The target is a DUF4224 domain-containing protein from Pseudomonas syringae: MDEIHFLSHEEVCTLTGAKTKAGQITVLKRNGIRHTIKRSGWPCVIASALTGEAVTTTTSGKPKWQPRLVG

Starting nanobody, with residues numbered sequentially along the chain: QVQLVESGGGLVQTGDSLRLSCAASGRTDSIDTMGWFRQAPGKERELVAAIVWAIGHTYYADFAKGRFTISRDNAKNMLYLRMSSLKPEDTAVYYCAARGGLLIKERAEYYDYWGQGTQVTVSS

All structures and outcomes here are computed, and none is backed by experiment.

## Design 1

Together, p.Ala54Val, p.Gly101Phe, p.Leu103Ile and p.Glu106His are predicted to be advantageous over the starting nanobody. In CDR2, Val54 keeps target Thr14 and adds Leu15. In CDR3, Phe101 lies against target Asn31 and Gly71, Ile103 trades target Ala54 for Thr51 and Gly52, and His106 hydrogen-bonds to the target Gly52 backbone, where glutamate had no steady partner. Any of these could contribute. This design becomes the reference.

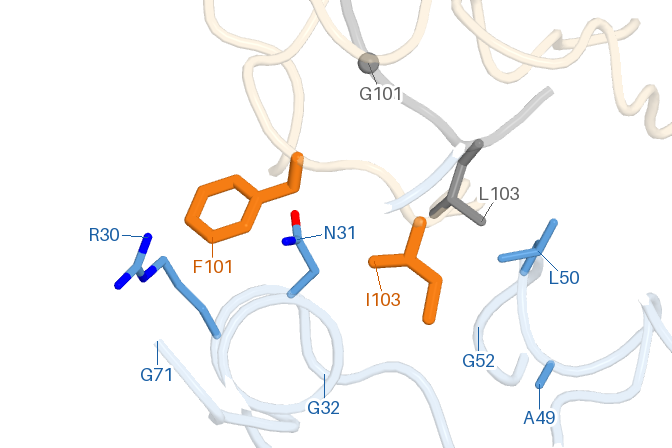
p.Leu103Ile and p.Gly101Phe near target Asn31, Leu50 and Gly71, with old side chains gray, new ones orange and target residues blue. Dashes in these pictures mark polar contacts in a single prediction; the text follows the consensus of the predictions, so the two can differ.

## Design 2

The combination of p.His57Phe, p.Phe101Gly, p.Ile103Lys and p.Lys105Pro is a poorer predicted binder than the reference. The pose shifts, Phe57 adds target Thr51, and Pro105 makes only glancing contact. Gly101 gives up the packing against target Asn31. Lys103 hydrogen-bonds to the target backbone at Gly32 and Glu53, but brings a charge near nonpolar Ile33 and Leu50, which may offset those bonds.

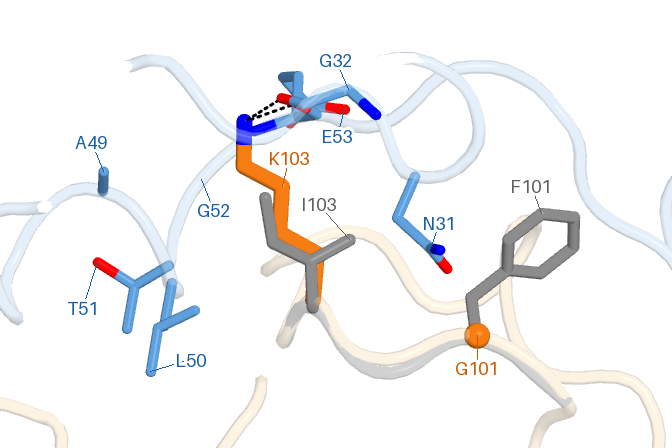
p.Ile103Lys and p.Phe101Gly near target Asn31, Gly32 and Glu53, with the old binder laid onto the new pose.

## Design 3

With p.Asp32Asn, p.Ile55Leu, p.Ile103Thr and p.Ile104Val, predicted affinity decreases sharply. In a shifted pose, Asn32 has no steady contact and Leu55 gains target Leu7 and Glu11. However, Thr103 loses target Thr51 and Gly52, and Val104 loses the backbone hydrogen bond to Gly52. A loosened CDR3 is a plausible cause.

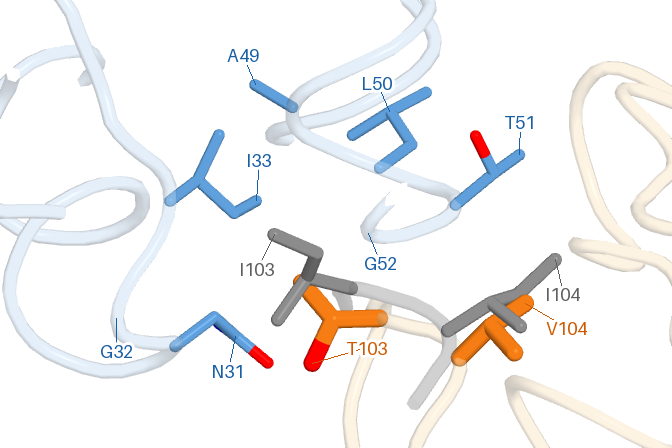
p.Ile103Thr and p.Ile104Val beside target Ile33, Leu50, Thr51 and Gly52.

## Design 4

The pair p.Val54Leu and p.Lys105Arg is predicted to be severely damaging. No reliable pose emerges, so there are no new contacts to read. In the reference, Val54 rests against target Thr14 and Leu15, while Lys105 only grazes target Gly52. Leucine may be too bulky against that helix, though the pairing leaves this uncertain.

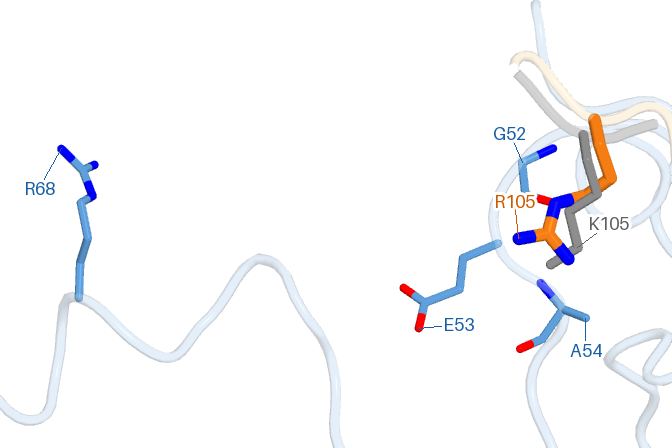
p.Lys105Arg with target Gly52, Glu53, Ala54 and Arg68.

## Design 5

For p.Val52Ile and p.His57Phe, both in CDR2, the predicted effect is positive. The pose shifts, and the longer Ile52 settles against target Leu50, which valine only brushed. Phe57 gives up histidine's hydrogen bond to the target Ala47 backbone but packs against Ala47, Leu50 and now Thr51. Fuller nonpolar coverage of this patch probably helps. Both mutations enter the reference.

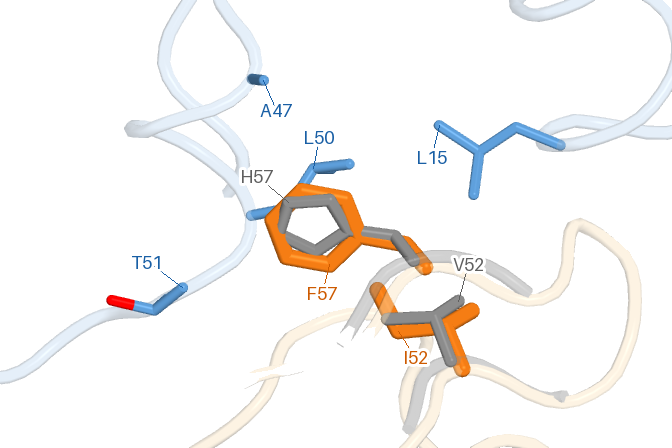
p.His57Phe and p.Val52Ile around target Leu15, Ala47, Leu50 and Thr51.

## Design 6

Combining p.Val54Phe with p.Leu102Gly is predicted to be strongly deleterious, and the binder cannot be placed with confidence. Reference Leu102 packs against target Leu15 and Asn31, and its backbone hydrogen-bonds to Asn31. Glycine removes the side chain and makes the loop more flexible, while a ring at position 54 may crowd the target helix. Either could be responsible.

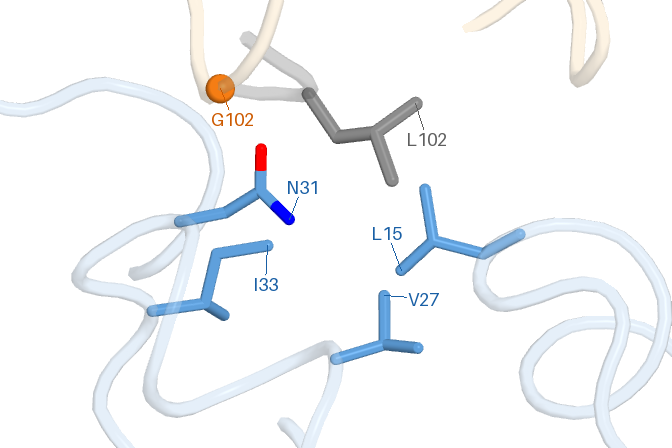
p.Leu102Gly laid onto the earlier pose, near target Leu15, Val27, Asn31 and Ile33.

## Design 7

Introducing p.Ile55Phe and p.Tyr110Ser gives a poorer predicted binder. Phe55 reaches beyond target Thr14 and Leu15 to Leu7, Glu11 and Leu50, but its neighbour Val54 loses target Leu15. Ser110 drops tyrosine's faint contact with target Glu53. The larger ring may disturb adjacent packing, or the missing tyrosine may matter more than its contacts suggest.

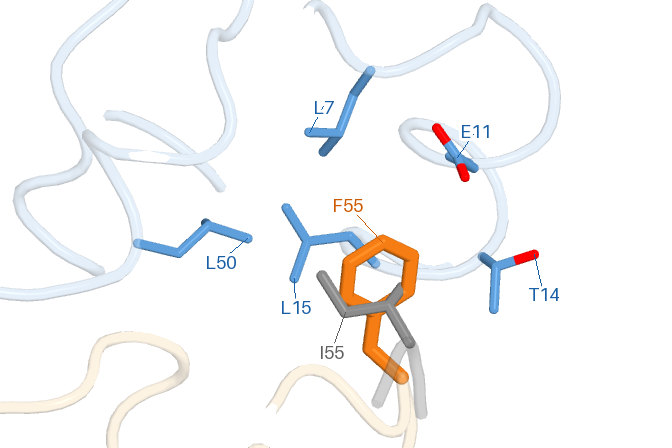
p.Ile55Phe among target Leu7, Glu11, Thr14, Leu15 and Leu50.

## Design 8

The predicted effect of p.Phe57Ser with p.Arg107Lys is strongly negative. Where Phe57 covers target Ala47, Leu50 and Thr51, the small, polar serine scarcely reaches Leu50. Lys107 loses only a marginal contact with target Glu53, so the uncovered nonpolar patch is the likelier cause.

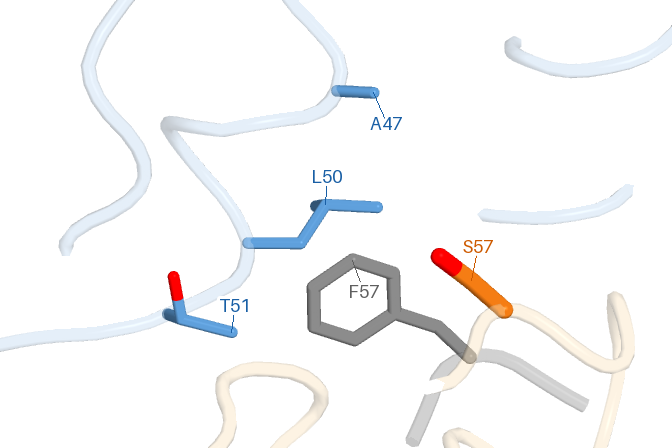
p.Phe57Ser facing target Ala47, Leu50 and Thr51.

## Design 9

After p.Ile103Arg and p.Lys105Gly, predicted affinity decreases steeply, with no dependable pose. Reference Ile103 sits against target Ile33, Leu50 and Thr51, a largely nonpolar site that probably suits arginine poorly, as the lysine in design 2 also suggests. Glycine at position 105 removes little contact but could slacken the loop.

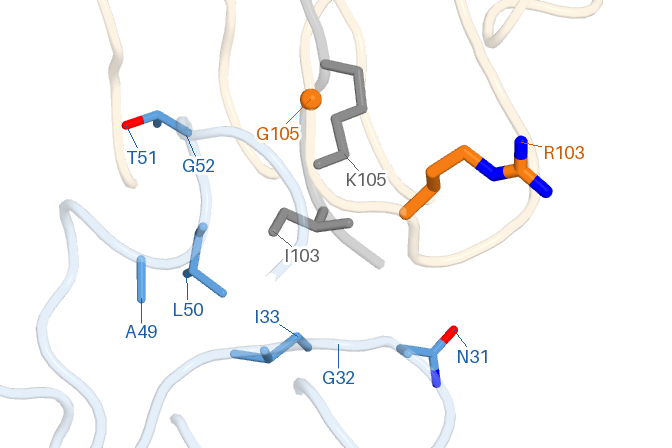
p.Ile103Arg and p.Lys105Gly near target Ile33, Leu50, Thr51 and Gly52.

## Design 10

A design carrying p.Val54Ser and p.His106Arg is a much poorer predicted binder. The pose moves, and Ser54 merely skims target Thr14 and Leu15, where valine packed. Arg106 has no steady contact, whereas histidine lightly touched target Thr51. Losing valine's nonpolar surface is a reasonable explanation, but arginine may share the blame.

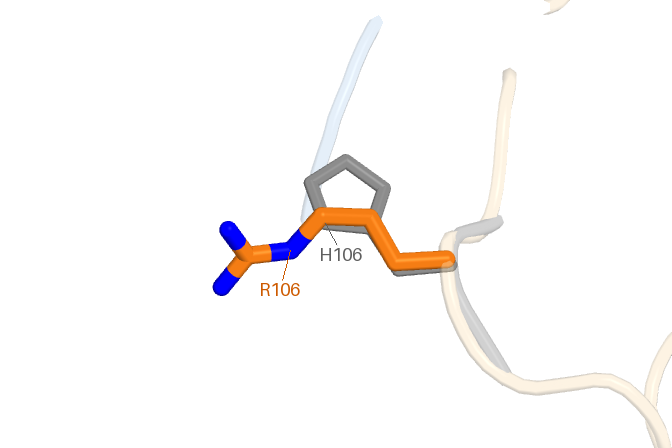
p.His106Arg with the old binder laid onto the new pose and no target residue close enough to draw.

## Design 11

Jointly, p.Phe101Tyr and p.Ile104Thr are predicted to be highly damaging, and the pose is unresolved. In the reference, Phe101 lies against target Asn31, while Ile104 packs against target Thr51 and pairs its backbone with Leu50 and Gly52. Both mutations add a hydroxyl to a nonpolar contact, where burying it may be costly.

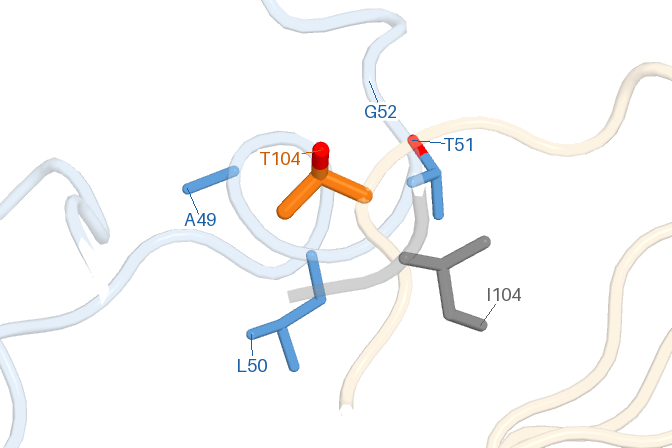
p.Ile104Thr beside target Ala49, Leu50, Thr51 and Gly52.

## Design 12

For p.Val54Leu, p.Tyr59Ala, p.Phe101Tyr and p.Ile104Leu, the predicted effect is strongly negative. There is no trustworthy pose to explain it. Reference Tyr59 and Ile104 both rest on target Thr51, so that contact is altered twice over. Leu54 and Tyr101 each recur from an earlier unfavourable design, but neither is tested alone.

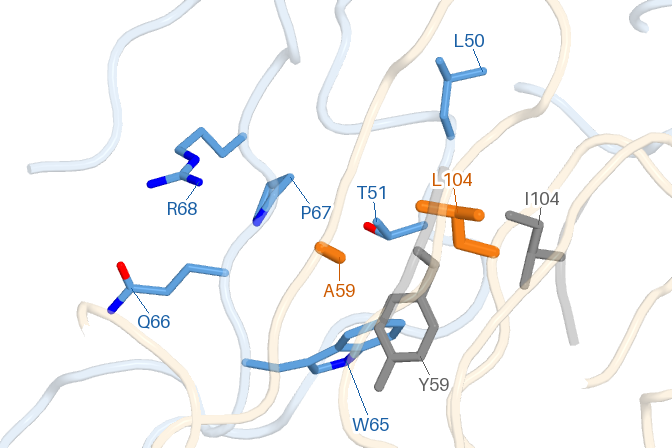
p.Ile104Leu and p.Tyr59Ala with target Leu50, Thr51, Trp65 and Pro67.

## Design 13

With p.Arg99Tyr and p.Lys105Arg, predicted affinity increases. Where lysine only grazed the target, Arg105 hydrogen-bonds to its Gly52 backbone and packs against Glu53 and Ala54. In the shifted pose, Ile104 and His106 gain hydrogen bonds to target Thr51, and His106 also bonds to target Gly52, although Ile103 loses Thr51. Position 99 has no steady contact before or after, so any effect there is presumably indirect. Both mutations join the reference, and the result points toward Leu54 as the problem in design 4.

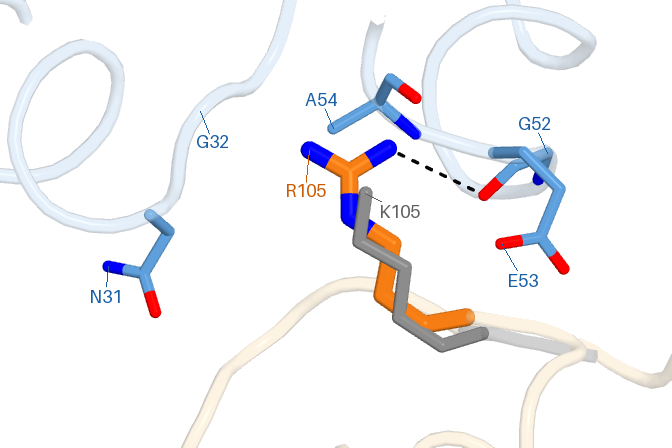
p.Lys105Arg alongside target Gly52, Glu53 and Ala54.

## Design 14

Adding p.Asp32Lys and p.Ile55Leu is predicted to be beneficial. Leu55 keeps target Thr14 and Leu15 and extends along the helix to Glu11, while Phe57 loses target Thr51. Position 32, in CDR1, has no steady contact in either form, though its charge reversal could act at a distance. The credit cannot be divided, and this design becomes the reference.

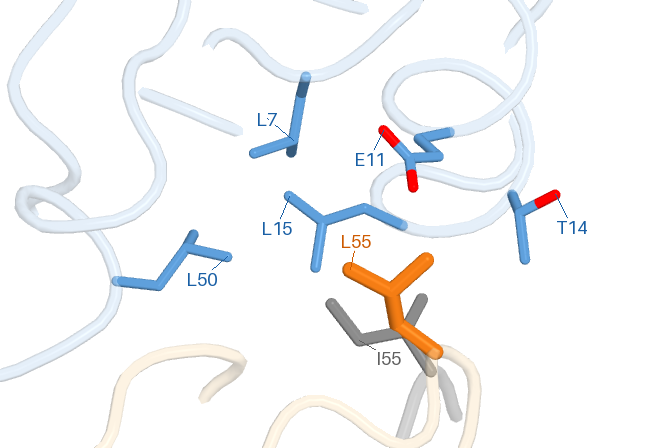
p.Ile55Leu near target Leu7, Glu11, Thr14 and Leu15.

## Design 15

The set p.Ile52Leu, p.Leu102Ser, p.Ile104Met and p.Tyr110Ile yields a far poorer predicted binder with no credible pose. All four replaced residues pack against the target in the reference: Ile52 on Leu50, Leu102 on Leu15 and Asn31, Ile104 on Thr51, and Tyr110 on Pro67. Shrinking Leu102 echoes design 6, but is only one candidate cause.

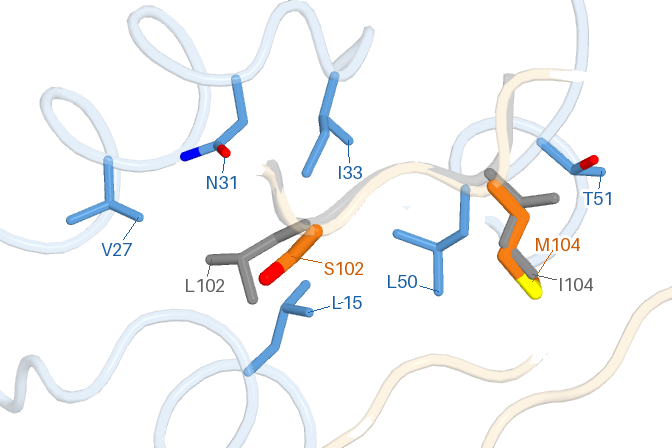
p.Ile104Met and p.Leu102Ser laid onto the earlier pose, near target Leu15, Asn31, Leu50 and Thr51.

## Design 16

Pairing p.Arg105Ser with p.Tyr110Trp is predicted to be deleterious. As the pose shifts, position 110 exchanges target Pro67 for Pro63, Lys64 and Trp65. Ser105 loses arginine's hold on target Gly52, Glu53 and Ala54, and the hydrogen bonds that binder Ile104 and His106 gained in design 13 disappear. The new aromatic contacts apparently fail to compensate.

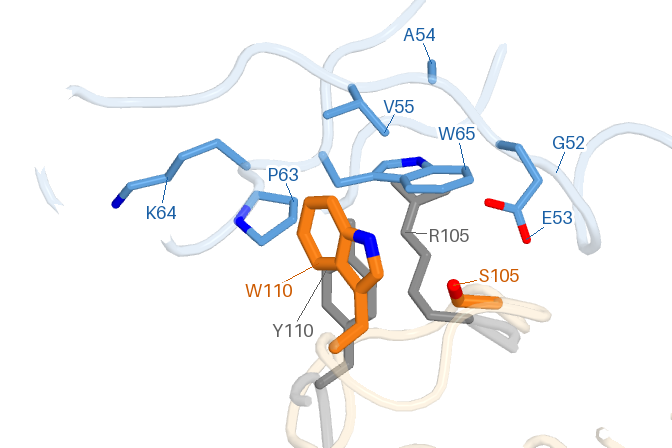
p.Tyr110Trp and p.Arg105Ser with target Gly52, Glu53, Pro63, Lys64 and Trp65.

## Design 17

With p.Val54Glu, p.Phe101Gln, p.Leu102Ser and p.Glu109Tyr, predicted affinity decreases greatly, and no convincing pose is found. The nonpolar side chains covering target Thr14, Leu15 and Asn31 turn polar or charged, which probably undermines their packing. Reference Glu109 only brushes target Pro67, so its part is unclear.

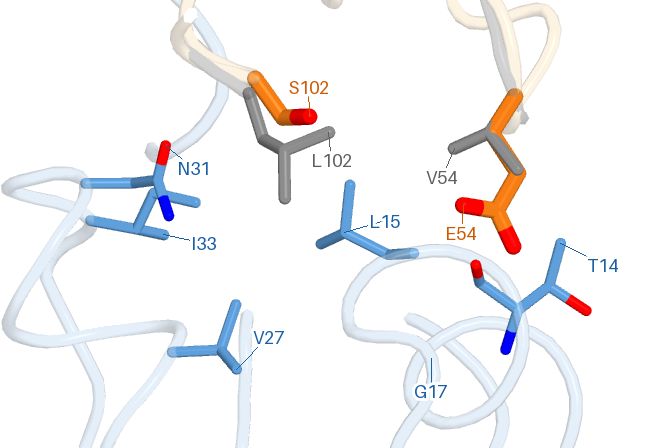
p.Leu102Ser and p.Val54Glu laid onto the earlier pose, near target Thr14, Leu15 and Asn31.

## Design 18

The mutations p.Thr33Val and p.His106Glu are predicted to be very damaging. Binder position 33 has no steady contact either way. His106 hydrogen-bonds to target Thr51, Gly52 and Glu53, and Glu106 keeps none of this. Binder Leu55 and Ile103 also lose target Leu15 and Ile33, respectively. Glutamate's side chain cannot donate hydrogen bonds as histidine can, and target Glu53 may repel it.

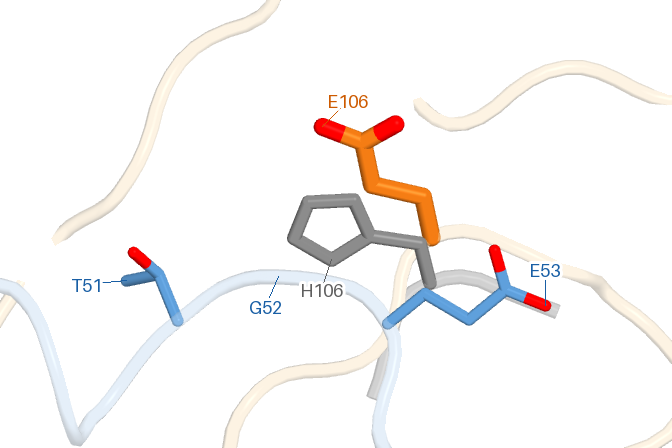
p.His106Glu beside target Thr51, Gly52 and Glu53.

## Design 19

Taken together, p.Leu102Phe and p.His106Glu have a strongly negative predicted effect. Phe102 retains leucine's contacts and adds target Val27. Glu106 again loses histidine's hydrogen bonds, and the backbone bonds from Ile104 to target Thr51 and from Arg107 to target Glu53 go too. The glutamate shared with design 18 is the likelier cause, leaving the value of Phe102 unknown.

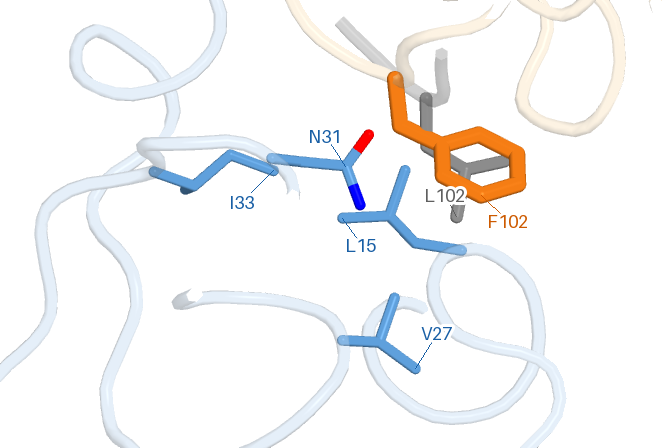
p.Leu102Phe among target Leu15, Val27, Asn31 and Ile33.

## What the predictions favor

Design 14 is the best overall and a far better predicted binder than the start. It carries the mutations of designs 1, 5, 13 and 14.

Final sequence: QVQLVESGGGLVQTGDSLRLSCAASGRTDSIKTMGWFRQAPGKERELVAAIIWVLGFTYYADFAKGRFTISRDNAKNMLYLRMSSLKPEDTAVYYCAAYGFLIIRHRAEYYDYWGQGTQVTVSS

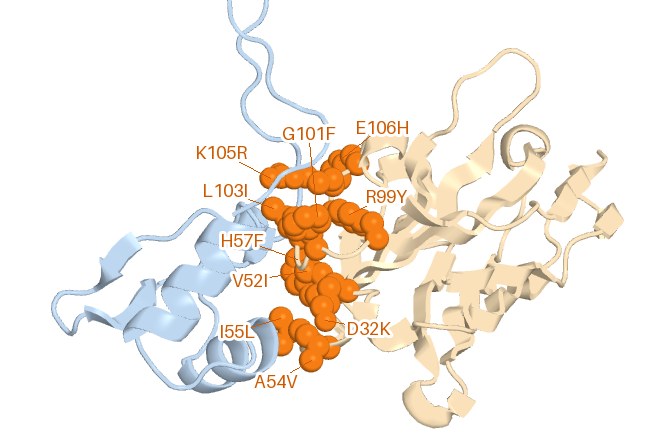
The whole final complex, with the target pale blue, the binder pale orange and side chains that differ from the start as orange spheres.

The predictions favor nonpolar coverage of the target's helices. In CDR2, this means Ile52 and Phe57 on target Leu50, and a compact Val54 with Leu55 on target Thr14 and Leu15. In CDR3, Phe101, Leu102 and Ile103 extend that coverage over target Asn31, Leu15, Ile33 and Leu50.

Along target Leu50 to Glu53, they favor hydrogen bonding, with backbone bonds from binder Ile104 and Arg107 and donor side chains at Arg105 and His106. Binder Tyr59 and Tyr110 pack against target Thr51 and Pro67, respectively, and binder Asp112, never varied, forms a salt bridge with target Arg68.

The predictions disfavor bulky or polar residues at binder position 54, serine at 57, small residues at 102, polar or charged ones at 103, replacements for Ile104, and glutamate at 106. Every design changes more than one position, so each of these preferences remains an inference.